Designing a minibinder against the UPF0225 protein NCTC13159_02152

A tryptophan among other aromatic rings is the landmark of this site on NCTC13159_02152, a UPF0225 protein from Pseudomonadota. All structures here are modelled, so read every effect on binding as a prediction, with nothing measured.

Target sequence: MARPDSSRPRAPENEREACPCGGLAFADCCGRYLEHGDIPPTAEALMRSRYTAFVRHDAPYLLDTWAARTRPAALDFADAPQWLGLQVKAHVQHDDTHAEVEFVARYKVGGRAHRLHERSRFERSNDGRWRYIDGDLFE

Starting binder, 91 residues: MEYVERVFRRISPRLLRLILEALRRGDAEAFRGYAAVALSLAAAAGEDSPYYDEGYSEEELREYARIYARRNMSYAPYVELAREYFERLER

Here is the predicted structure of the unmutated complex.
């Protein structure tokens, strides 16, 4: 009998794909939120899951995790960018219901690479869930 | 680029003028806002209108542009493609 926590064989590589957000394997990272309905416990976890949702074109998740007053009516991923990576720069929780996350996301469109450097604002709704409001660009 | 071209060929002369004025004065934030408005309306559109922004006044377009300019991950990559599209039209 193998001891799971010290001798567990690694899952086959094709089943343990890296999470687009730069965290652990997808299944142990953003997959918890996107596929299994776990609630992100912090604004940073939510932001990472939203980045992964953009990579995966998960419009329902993105709209559901948007504050209602700033939520777009729909999202369309026709000719969507190729997301190249995420680097979280800072996470500041101001109080129980307000937080900011500063990040750089890299993407490619029209044959050229770009960076999106944003300080995003998040609020915790009455149902206890963090939601994205909007953000400011650093450039 | 094909999606962006389709969107920006189906906006009203009013919105087109606002976009071109923003480009002429180098107002990147205004351009981003107006472009994002067009993209958002296209994503939500029914097929009944001749333009995606049909029925929106200039004042409404300006107000929505300010809001949409701050939805960066949703629109920034498409805004970059829109900039390329309009640059080609000037040639």

Mutations are always in the binder. Each variant is compared with the template, the best design so far.

Q: What does R70K+Y78A do in helices 4 and 5?

A: The modelled interface deteriorates sharply, and no reliable pose emerges. R70 formed salt bridges with target D134 and D136, while Y78 hydrogen-bonded to the backbone of target D76 and A78. Lysine keeps the charge and alanine removes the ring, but we cannot apportion blame.

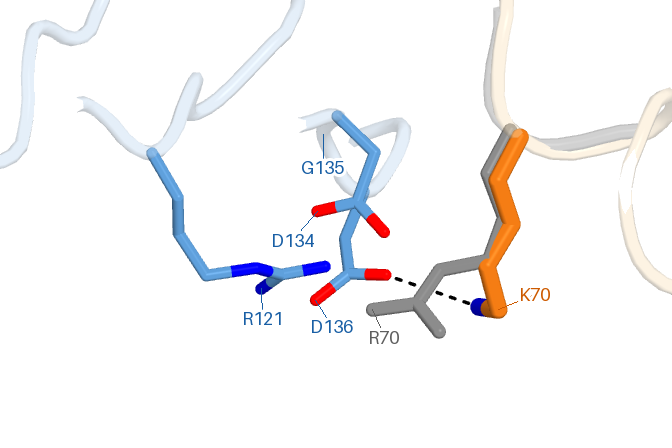
R70K beside target R121, D134, G135 and D136, with the old side chain gray, the new one orange and target residues blue. Dashes in these pictures mark polar contacts in a single prediction; some don't hold up in repeat predictions, and the text doesn't count them.

Q: How does A43V+R71K fare?

A: It is expected to be a far weaker binder, again without a trustworthy pose. A43, in helix 3, rested on target A74 and L75; the binder's loop residue R71 lay against target W66, T70 and P72. Either mutation could be responsible.

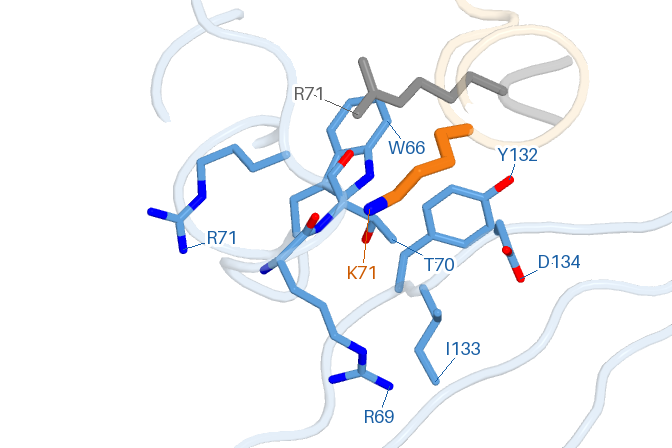
R71K, laid onto the earlier design's pose, near target W66, T70 and D134.

Q: What about R71N alone?

A: This variant is far superior by the score and becomes the template. Asparagine keeps the contact with target W66 and the hydrogen bond to the T70 backbone, while binder I67 and Y68 now reach target T70 and P72. The shorter side chain may let helix 4 settle closer.

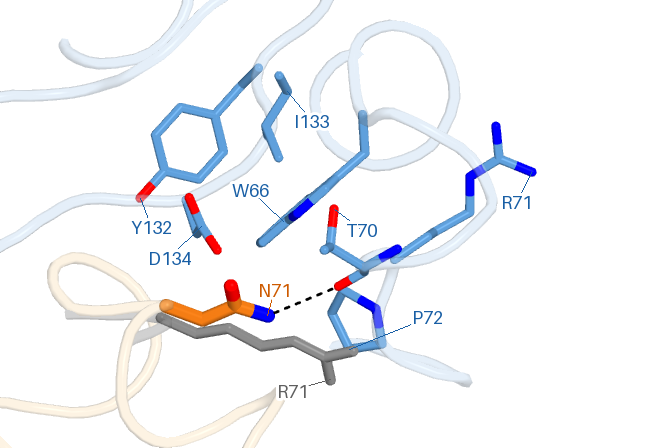
R71N with target W66, T70 and P72.

Q: What follows from E80H in helix 5?

A: The score is essentially level, so the template stays. Glutamate touched target H114; histidine does too, and adds packing and a hydrogen bond with target Y107. Extra contacts need not bring a gain.

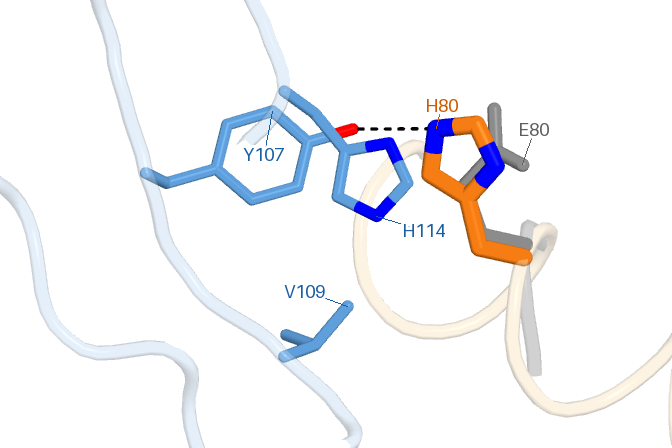
E80H with target Y107, V109 and H114.

Q: And the pair N72G+E80H?

A: The modelled interface improves, and both mutations are carried forward. Loop residue N72 touched target L116, E118 and L137 and hydrogen-bonded to E118 and G135. Glycine makes just a backbone hydrogen bond to E118. H80 bonds to target Y107 and H114, while N71 loses its bond to target T70. Since E80H alone was neutral, glycine probably drives the gain, perhaps by relaxing the loop.

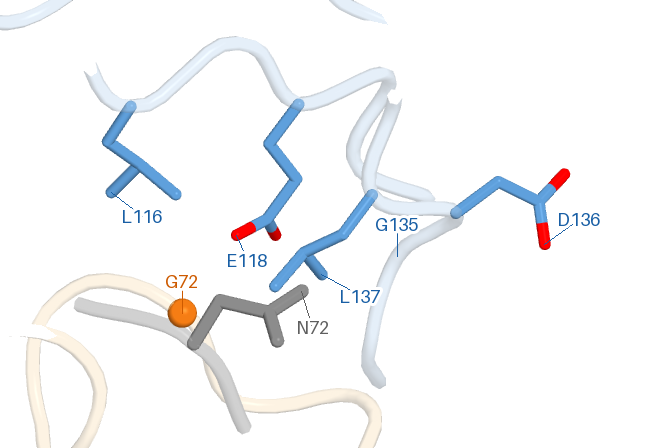
N72G with target L116, E118, G135 and L137.

Q: What happens with G72P?

A: We expect a weaker binder. Proline lies against target L116, E118, G135 and L137, but has no backbone NH to donate, and the hydrogen bond to E118 disappears. Binder R70 also loses a backbone bond to target Y132. Backbone geometry seems to outweigh packing here.

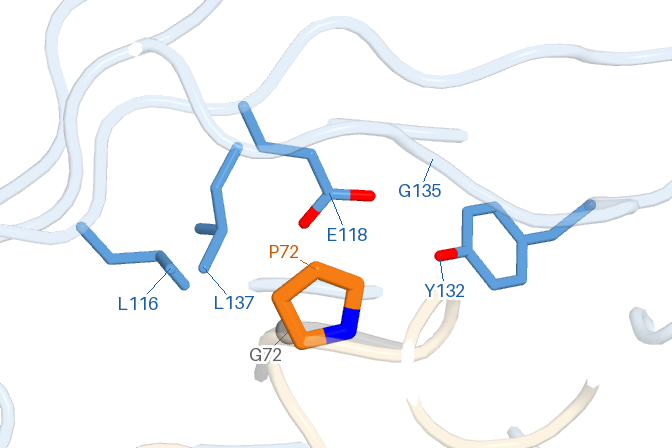
G72P with target L116, E118, G135 and L137.

Q: What is the effect of Y75N, in the same loop?

A: The variant is inferior by the score. Tyrosine only grazed target P72, and asparagine makes no lasting contact. So small a difference hardly explains the result; the ring might support the binder's own loop.

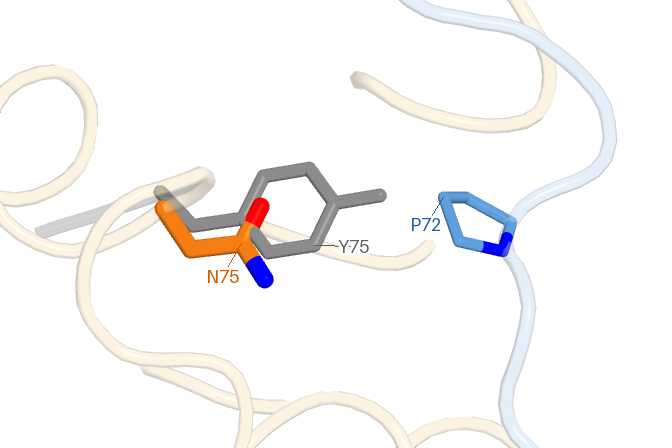
Y75N near target P72.

Q: How does I67R in helix 4 compare?

A: Predicted binding is about unchanged, and I67 stays. Both side chains rest on target T70, and the added charge finds no partner.

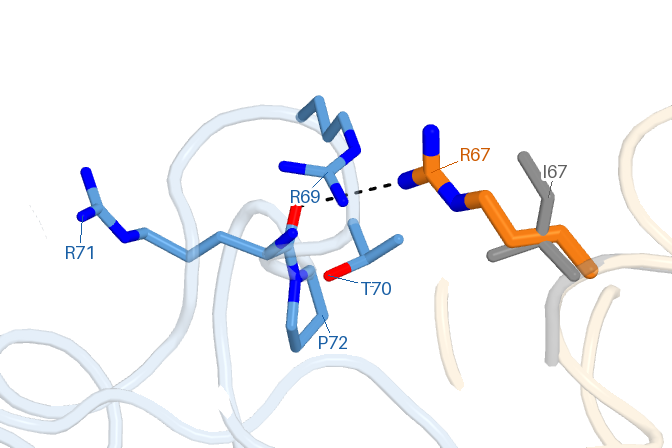
I67R near target T70 and P72.

Q: Where does Y3V+R70A take us?

A: To a much weaker predicted binder. In helix 1, valine keeps Y3's contacts with target A78 and D79 but loses D76. A70 retains the backbone bonds to target Y132 and G135 and removes a positive charge near target R121. Binder R6 even gains a salt bridge to D76. The contacts leave this large drop unexplained, and neither mutation is isolated.

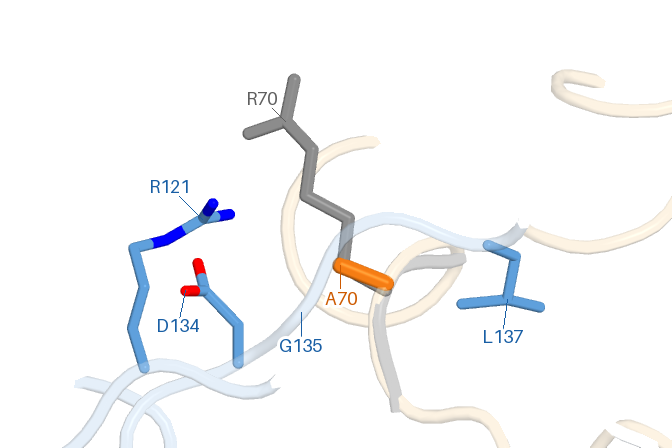
R70A with target R121, D134 and G135.

Q: What of A43L+R70Q?

A: It is far inferior by the score, with no dependable pose. Leucine adds bulk where A43 met target A74, L75 and D76, and glutamine removes the charge beside target D134. Their separate effects are unknown.

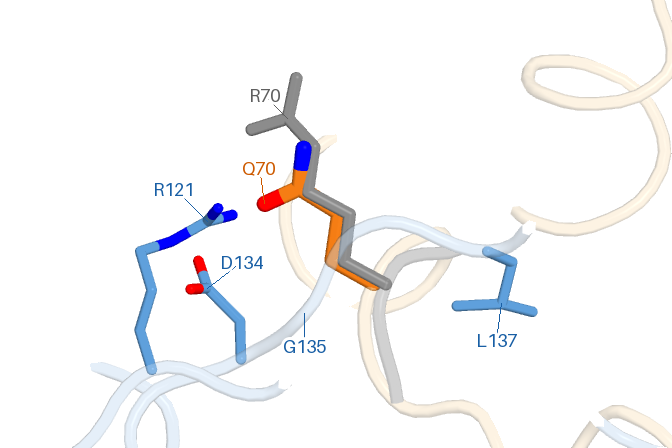
R70Q with target R121, D134 and G135.

Q: What does the loop mutation M73I do?

A: The modelled interface deteriorates. Methionine reaches into a pocket formed by target Y51, F54, W83, F103 and L116. Isoleucine gains a backbone bond to target E118 but loses Y51, and binder A43 slips off target D76. A long, flexible side chain probably fills this pocket better than a branched one.

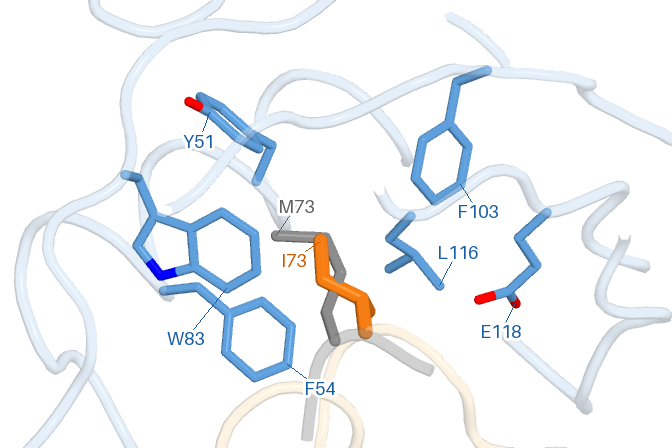
M73I among target Y51, F54, W83, F103 and L116.

Q: How about P77M in helix 5?

A: It is expected to bind much more weakly. Proline nestled against target P81, W83 and Y107. Methionine trades Y107 for target F77, and new contacts appear elsewhere, including binder S40 with the backbone of target A73. This suggests a shifted fit; proline's compact ring may also help shape the helix.

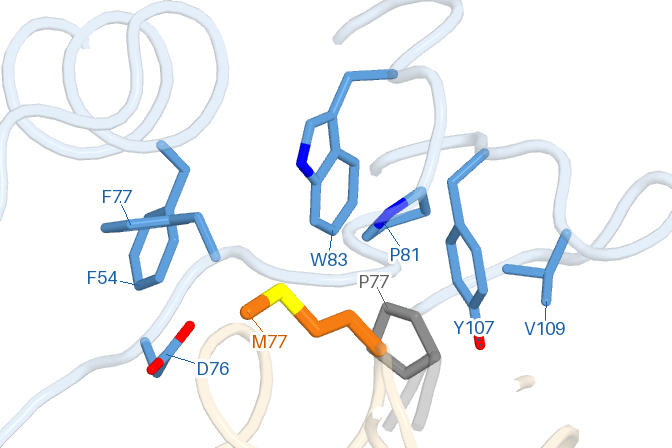
P77M with target F77, P81, W83 and Y107.

Q: And S74F+P77F?

A: This variant is inferior by the score. Serine touched target F54; F74 adds target L75 and F77. The binder's F77 spreads toward target D79, A80 and V109 but loses W83, and the bonds from G72 to target E118 and H80 to target Y107 vanish. The two rings together appear to buy new packing at the expense of the existing fit.

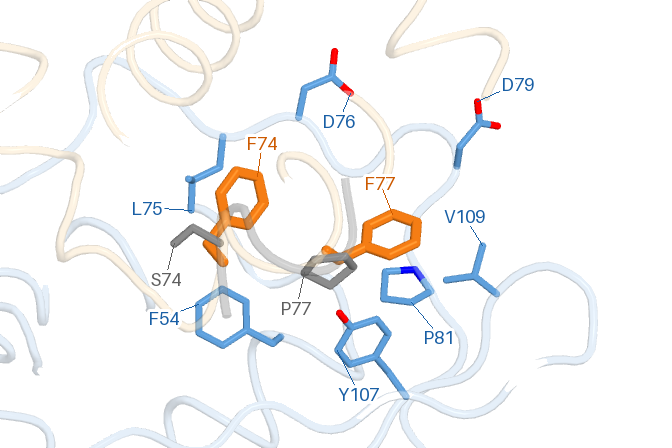
S74F+P77F with target F54, L75, P81, Y107 and V109.

Q: What results from R32Y+G72E?

A: The modelled interface deteriorates badly. R32, in helix 3, lay on target L137, which tyrosine merely brushes. E72 touches target E118 and Y132 but lacks glycine's backbone bond. Two neighbouring acids may repel, though R32Y could also contribute.

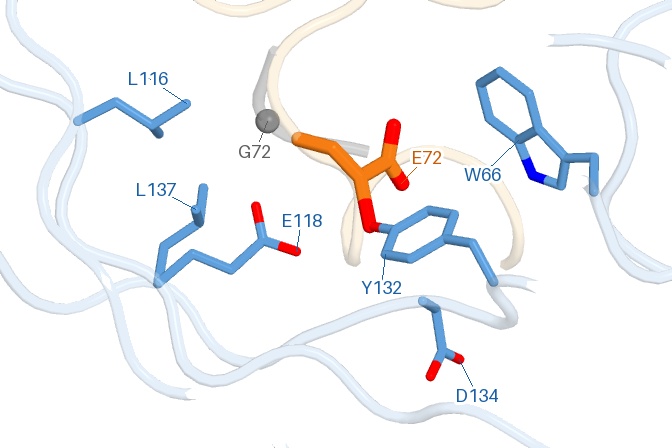
G72E with target L116, E118 and Y132.

Q: What do we get from L81M in helix 5?

A: The score barely moves, and L81 stays. Either hydrophobic side chain covers target V109. Binder H80 loses its contacts with target Y107 at no evident cost.

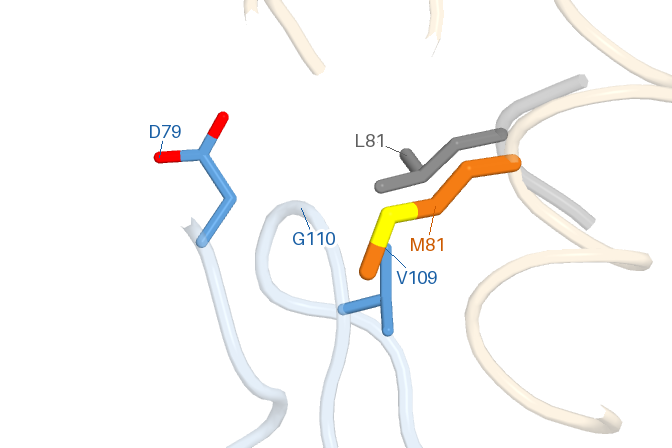
L81M beside target V109.

Q: How does A43V fare by itself?

A: We expect a far weaker binder. Valine still touches target A74 and D76 but loses L75. Helix 3 probably approaches this loop too closely for a branched side chain, which could also account for the earlier pairs carrying valine or leucine here.

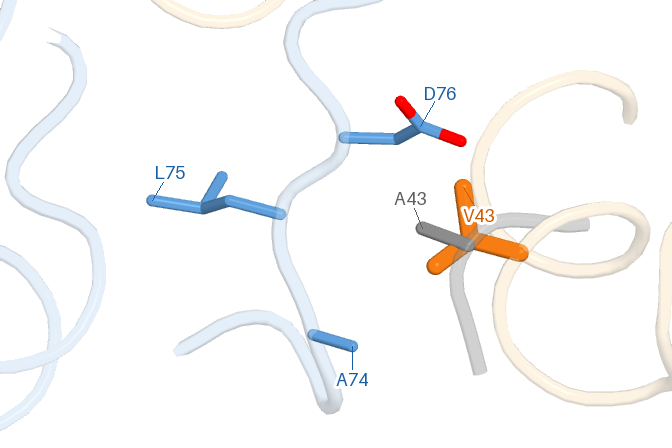
A43V with target A74, L75 and D76.

Q: What about Y68R in helix 4?

A: The modelled interface improves, and this variant becomes the template. Arginine keeps tyrosine's contact with target P72 and adds a hydrogen bond to the backbone of target T70. A long hydrogen-bond donor seems well suited to this loop.

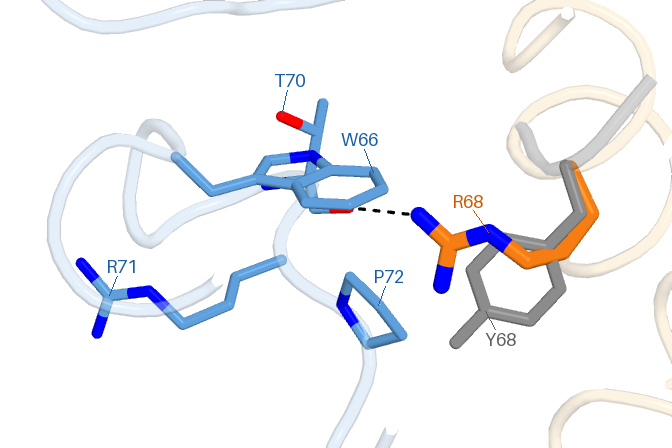
Y68R with target T70 and P72.

The best design overall carries Y68R+R71N+N72G+E80H. It is far superior to the start by the score, and its interface is predicted with confidence.

Final sequence: MEYVERVFRRISPRLLRLILEALRRGDAEAFRGYAAVALSLAAAAGEDSPYYDEGYSEEELREYARIRARNGMSYAPYVHLAREYFERLER

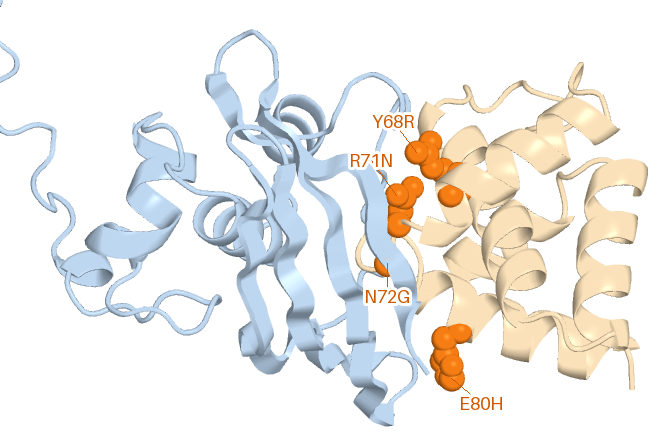
The final complex, with the target pale blue, the binder pale orange and side chains that differ from the start as orange spheres.

So what does this target want? The predictions favor an unbranched hydrophobic M73 in the aromatic pocket, a compact P77 against target W83 and Y107, and a small A43 against target A74 to D76. They favor short, polar N71 by target W66, flexible G72 with its backbone bonded to target E118, and R68 reaching the backbone of target T70. Y75 is worth keeping despite its scant contact. Retaining R70 by target D134, and Y3 and Y78 along target D76 to A80, is prudent, although these were only changed in pairs. Positions 67, 80 and 81 tolerated the alternatives tried. The predictions argue against bulk at 43 or 77, isoleucine at 73, and proline or, less certainly, glutamate at 72.